# Fitting a nanobody to a peptidyl-prolyl cis-trans isomerase

A tryptophan in a short helix was the most distinctive residue of this site on the target, a peptidyl-prolyl cis-trans isomerase. Around its broad indole ring lay a lysine, an arginine and several loops rich in small residues. The binder was a nanobody, mutated in steps that each began from the current lead. All structures were computed, and every verdict on binding came from a prediction about the interface, with nothing measured.

Target sequence: MADTQAILKTNRGDITINLFPDHAPETVDNFTGLAEGTKSYDAGNGRTGPFYDGLGFHRVISGFMIQGGCPLGTGTGGPGYTFKDEVNSGLVFDKPYLLAMANAGPGTNGSQFFITVGATSWLNGKHTIFGEVADQAGRDVVDAIATTATGPGDRPVEPVVIESVQVVR

Starting nanobody: QVQLQESGGGLVQAGGSLRLSCAVSGITVSSANMYWYRQAPGKQRELVAIIDSDGETYYADSAKGRFTISRDNTKNTVYLQMDNLKPEDTAVYYCNADLGMLSYWGQGTQVTVSS

The two are predicted to dock like this:
């Protein structure tokens, strides 16, 4: 029934994600609207259209997660607004390959998200979980990104770029 | 500016103990999730221990029962007590402060465990 997917088409391969609109309806609506360019935003840099196109995974920590979706590529950017957490769904960080919102504390969700590569139970109740990687091919791509060489600030030495995001309903 | 400085590494014989320190400036340690990672030559960096902003602790399987993470908010410092050390614990140990969307790393401290 909740068959909404996002395909992150990256320069390292495609990551197909099952989204959880029943568990995190506002978060999924925000993500898909930004991805398709149908949600109004102000990234502070003149960006228009599909929000995630050309953005990267700017912070990668092997054994933990890969994080992207910052319009400035620095971890400091967002869509010009914030919205509430959806953490009362019963979902917990008990397995890898979960998709969740990055934030700077309660109620500060914007555009940034991360995909886990291990169980991260210390994040329970602090980050909205709104999807999971759908298949082994996507999990292999996530693992390859998570182990890419990084420099200062956990930034991939070779950029990992989200070329586009396809929403499948 | 945020700085993390690890200390307390060194050479120790198997079965011994070391206490690592991470002195933090520019942020308050209780405002971050604080991590210890390690990286052995030729290996990927791996998580060792976490103390989250609420003071709850978590350990990798390789560290459970032997390592203890703690913090002293008055000294703005995080510690890793390492007991019953084994040669496979030989690595550079790094402190990391994670503020959610930003994180900061120390320079690392070498731990060498001789057999």

Residues are numbered sequentially along each chain, without an antibody numbering scheme. In the starting model, the nanobody's Y35, L47, I50 and Y58 gathered around the target's W122, while its CDR3 loop reached the target's R59 and the loops beyond.

Step 1. Y58→S in CDR2, with M101→N and S103→E in CDR3, gave a much poorer predicted binder. Y58 had rested against the target's W122, M101 had lain along its A102, N103, A104 and Q112, and S103 had hydrogen-bonded to its R59 and D154. The variant could not be placed reliably. Trading two large hydrophobic side chains for small polar ones may have cost too much buried surface.

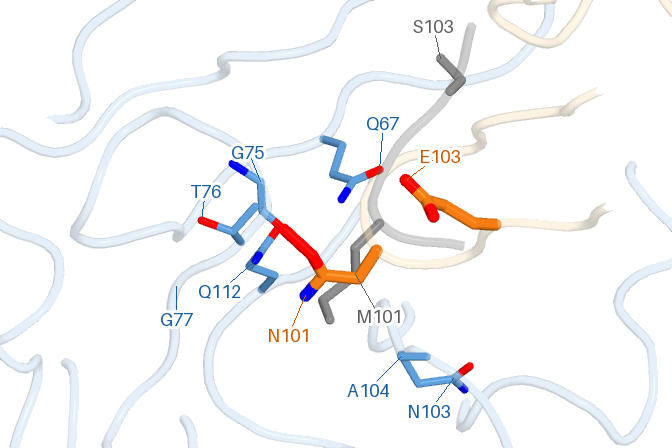
M101→N and S103→E near the target's Q67, N103, A104 and Q112, with old side chains in gray, new ones in orange and target residues in blue. These views use one predicted model apiece and draw its polar contacts as dashes; a bond that most other predictions lack is treated as absent in the text.

Step 2. I50→L in CDR2 and M101→I in CDR3 ranked far lower than the starting design. I50 had touched the target's W122, and M101 its A102–A104 loop, but no trustworthy arrangement emerged for their replacements. Both mutations preserved hydrophobic character, so shape was the likelier problem: isoleucine branches right next to the backbone, whereas leucine and methionine do not.

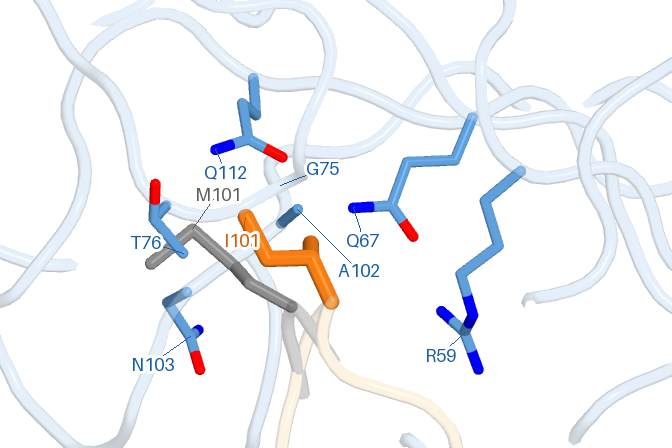
M101→I, laid onto the earlier design's pose, near the target's Q67, A102, N103 and Q112.

Step 3. Y58→Q with S103→E was computed to be strongly unfavorable, and the binding mode became uncertain. Glutamine offered no aromatic ring to the target's W122, and glutamate put a negative charge where serine had bonded to the target's acidic D154. Either could have been responsible.

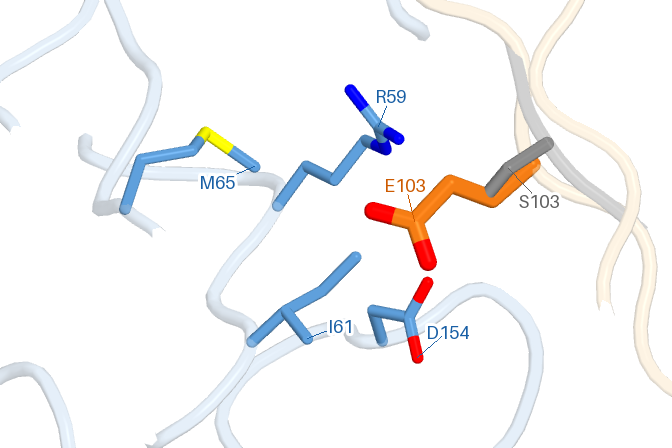
S103→E, laid onto the earlier design's pose, beside the target's R59, I61 and D154.

Step 4. Y58→E alone was expected to hurt badly. Without tyrosine against the target's W122, the model found no dependable placement for the nanobody. A charged carboxylate is a poor substitute for a ring beside an indole, and this result made position 58 a plausible contributor in steps 1 and 3.

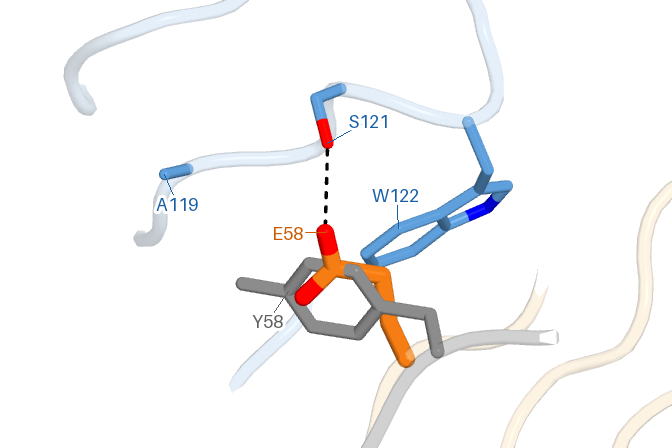
Y58→E next to the target's A119, S121 and W122.

Step 5. D52→W in CDR2 and S103→R in CDR3 made a far poorer predicted binder. D52 had formed a salt bridge with the target's K126, and S103 had bonded to its R59 and D154. The new complex was too uncertain to interpret. Both replacements were bulky, and the arginine may also have been repelled by R59.

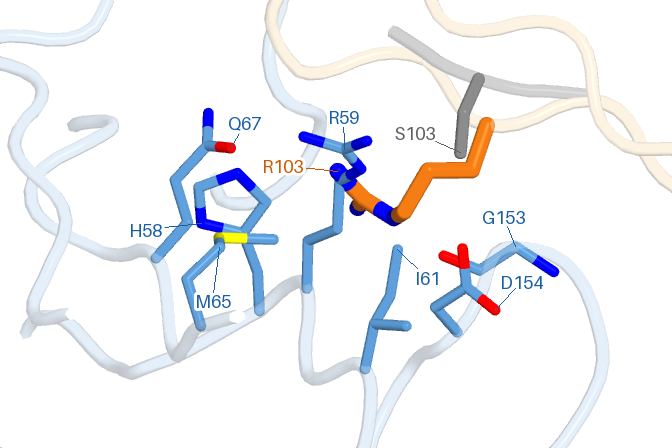
S103→R, laid onto the earlier design's pose, among the target's R59, I61, Q67 and D154.

Step 6. D52→I ranked higher and became the current lead. Position 52 gave up its salt bridge with the target's K126 and settled against W122, while the nanobody's S103 lost its hydrogen bond to D154. Covering more of the indole was apparently worth those losses, perhaps because the nanobody's D54 still paired with K126.

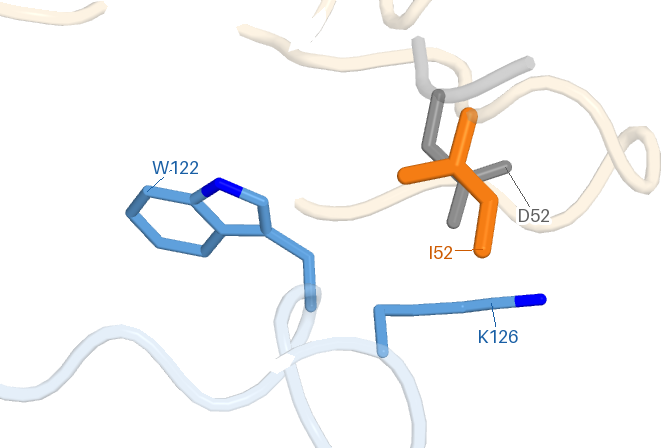
D52→I beside the target's W122 and K126.

Step 7. L102→A in CDR3 was computed to be unfavorable. Leucine had leaned on the target's G75 and T76, whereas alanine only grazed its R59. The nanobody's S103 recovered its bond to D154, but that did not compensate. A glycine-rich loop leaves backbone open to contact, and alanine was probably too short to reach it.

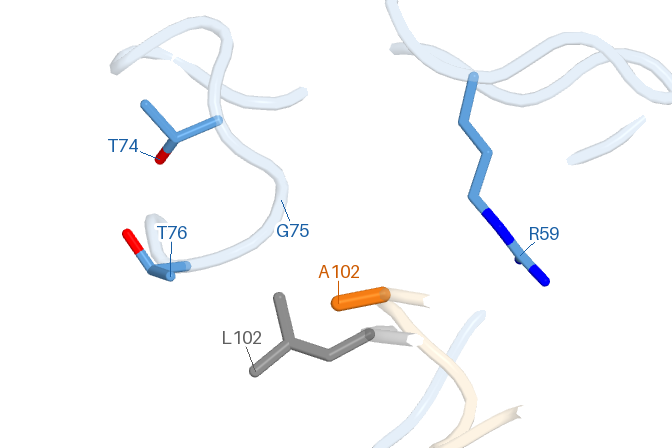
L102→A near the target's R59, G75 and T76.

Step 8. L99→T and M101→L, both in CDR3, produced a better predicted binder, and both were carried forward. Position 99 made only light contact with the target's N103 and A104, before and after. L101 kept methionine's contacts with A102, N103, A104 and Q112, but its backbone hydrogen bond moved from N103 to R59. The nanobody's S103 now lay against R59 and bonded to D154, while its framework Y37 left the target's I61. The loop may have seated better, though neither mutation could be credited alone.

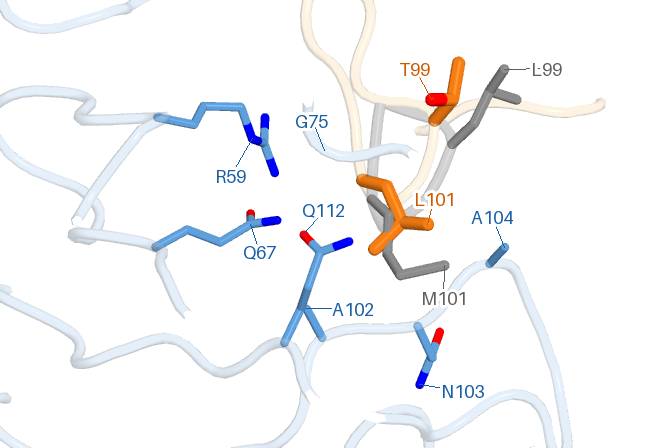
M101→L and L99→T with the target's R59, A102, N103, A104 and Q112.

Step 9. S53→D in CDR2, with G100→E and S103→G in CDR3, ranked far below the current lead. S53 had made no lasting contact, G100 had skimmed the target's R59, Q67, A102 and N103, and S103 had engaged its R59 and D154. No credible placement remained. A glycine so close to the target might have left no room for glutamate, but the three effects could not be separated.

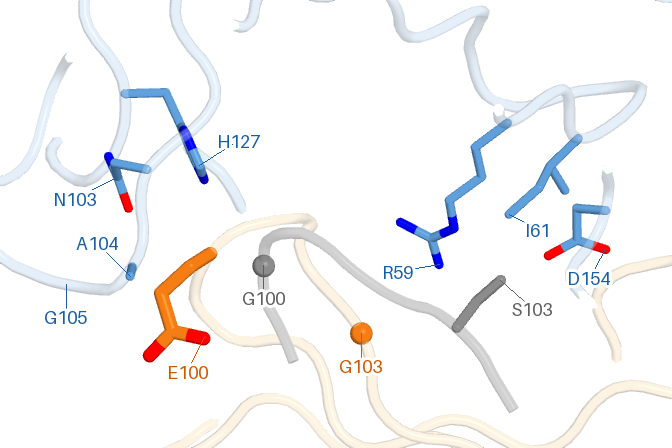
G100→E and S103→G near the target's R59, N103, A104 and D154.

Step 10. L101→R was expected to hurt. Arginine still reached the target's N103 and Q112 but lost leucine's contacts with A102 and A104 and the backbone bond to R59. The nanobody's S103 also stopped resting against R59. This alanine-lined patch seemed to suit a compact nonpolar side chain better than a long charged one.

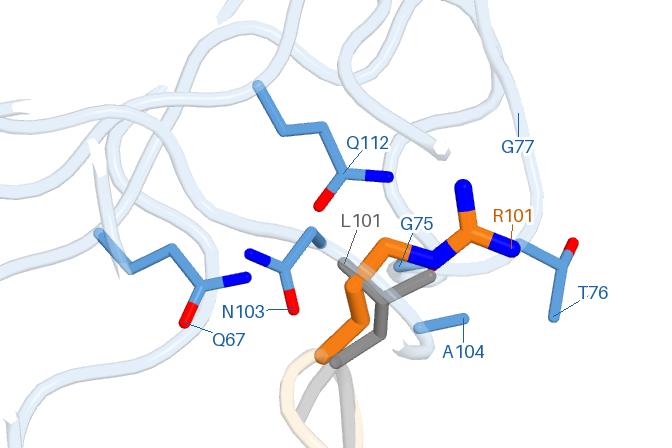
L101→R beside the target's N103, A104 and Q112.

Step 11. I52→L and T99→R together were a much poorer predicted binder. L52 still met the target's W122, and R99, like threonine, only brushed its N103 and A104. The nanobody's L101 gained a backbone bond with N103, while its S103 lost close contact with R59. These modest shifts did not explain so large a drop.

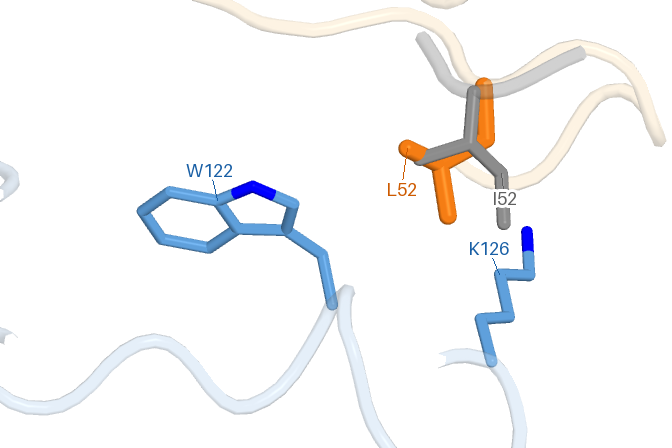
I52→L next to the target's W122 and K126.

Step 12. N33→F in CDR1, with S53→D and S103→G, was computed to be favorable, and all three entered the current lead. Asparagine had scarcely reached the target's W122 and L123; phenylalanine pressed against both, and against K126. The previously idle position 53 formed a salt bridge with K126. G103 gave up serine's bond to D154 and most of its contact with R59, while the nanobody's L101 gained a backbone bond with the target's N103. More hydrophobic cover and a new charge pair plausibly outweighed the losses. S53→D and S103→G had also appeared in step 9, so suspicion there shifted toward G100→E, although F33 might have made the difference.

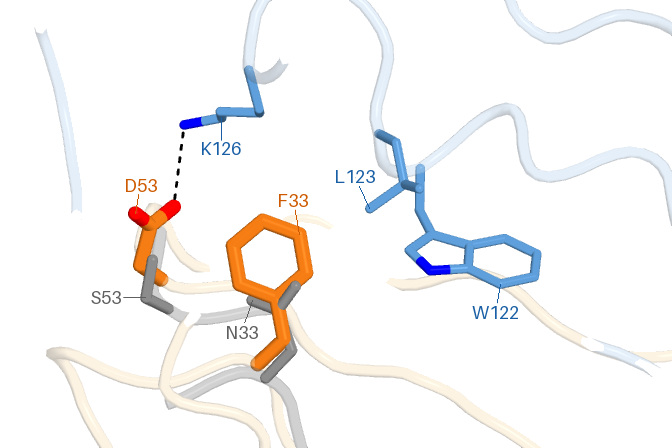
N33→F and S53→D with the target's W122, L123 and K126.

Step 13. Y58→L, D98→N and T99→S ranked much lower, leaving the nanobody's position unresolved. Leucine removed the aromatic ring beside the target's W122. In CDR3, asparagine erased the charge that had paired with its R59, while serine replaced a threonine only loosely touching its N103 and A104. The first two were the more natural suspects.

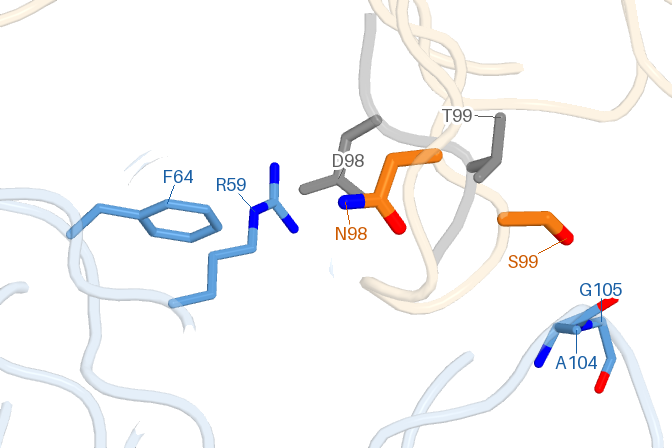
T99→S and D98→N near the target's R59, F64 and A104.

Step 14. F33→V, L102→V and G103→V were expected to hurt severely, and no convincing complex was found. Valine probably lacked the reach of F33 toward the target's W122, L123 and K126, or of L102 toward its G75 and T76. At 103, it added a branched side chain where glycine had lightly touched R59.

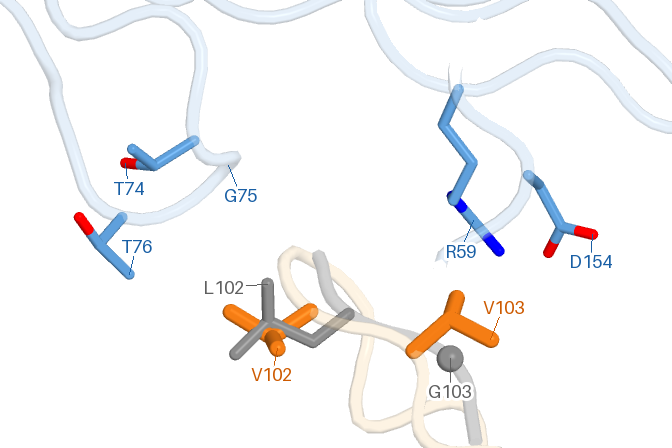
L102→V and G103→V near the target's R59, G75, T76 and D154.

Step 15. Y35→F in CDR1, with D98→N and L102→R, gave a far poorer predicted binder. F35 stayed against the target's W122 but lacked the hydroxyl to hydrogen-bond with it. N98 lost the salt bridge, only grazing R59 and F64, and R102 kept T76 but not G75. The nanobody's D54 also lost its pairing with K126. A new hydrogen bond from framework Q44 to the target's S62 evidently could not offset all this.

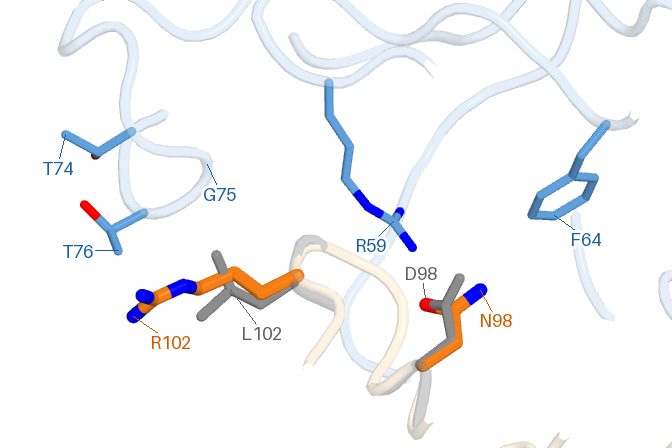
L102→R and D98→N with the target's R59, F64, G75 and T76.

Step 16. Y35→M, D98→E and L101→F were computed to be highly unfavorable. E98 preserved the salt bridge with the target's R59, and F101 kept leucine's contacts, including backbone bonds to Q67 and N103. M35, however, lost the hydrogen bond to W122 and nearly all contact with it, and the nanobody's D54 again parted from K126. The contacts pointed toward position 35, though it was never mutated alone.

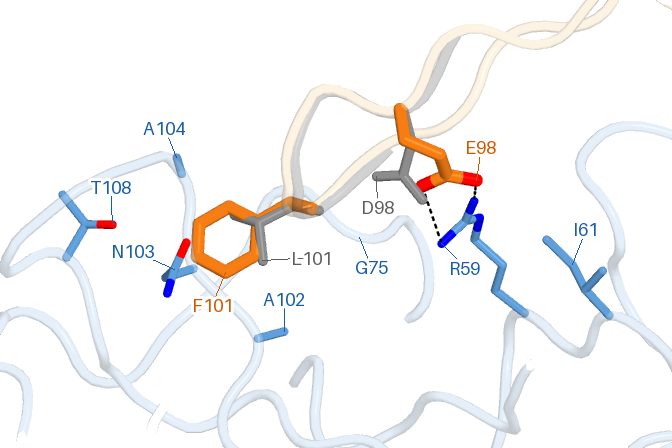
L101→F and D98→E with the target's R59, A102, N103 and A104.

Step 17. Y58→W ranked lower than the current lead. Tryptophan lay against the target's W122 just as tyrosine had, so the contacts offered no clear explanation. Aromatic character alone was apparently not enough, and the larger ring may have fitted less neatly.

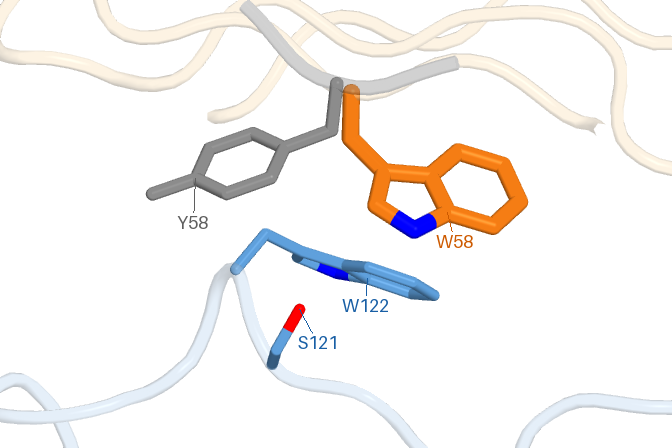
Y58→W beside the target's S121 and W122.

The best design overall came from step 12 and carried N33→F, D52→I, S53→D, L99→T, M101→L and S103→G. It was a far better predicted binder than the start, with a confidently modelled interface.

Final nanobody: QVQLQESGGGLVQAGGSLRLSCAVSGITVSSAFMYWYRQAPGKQRELVAIIIDDGETYYADSAKGRFTISRDNTKNTVYLQMDNLKPEDTAVYYCNADTGLLGYWGQGTQVTVSS

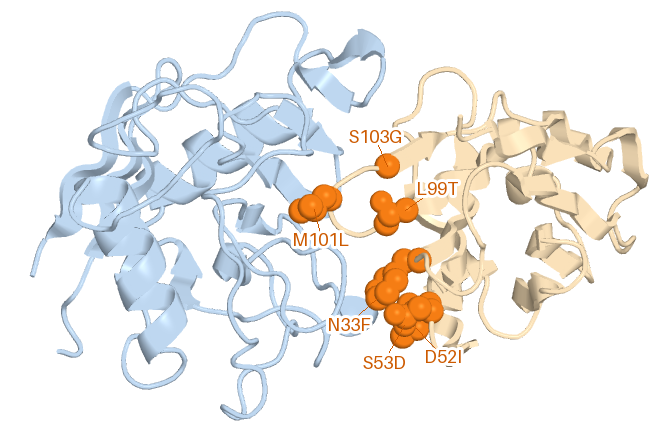
The final complex, with the target in pale blue, the nanobody in pale orange and side chains that differ from the start as orange spheres.

What did this target want? The predictions favored a hydrophobic collar around its W122, built from the nanobody's F33, Y35, L47, I50, I52 and Y58, with Y35 adding a hydrogen bond. Acidic residues suited the basic groups nearby: D53 and D54 for the target's K126, and D98 for its R59. In CDR3, the predictions favored leucine at 101 against the target's A102–A104 loop and Q112, and at 102 against G75 and T76. The framework's W105 held the target's D154.

The clearest things to avoid, each tested alone, were glutamate or tryptophan at 58, arginine at 101 and alanine at 102. Combined mutations also argued, less firmly, against replacing Y35, neutralizing D98 or putting bulky side chains at 100 or 103.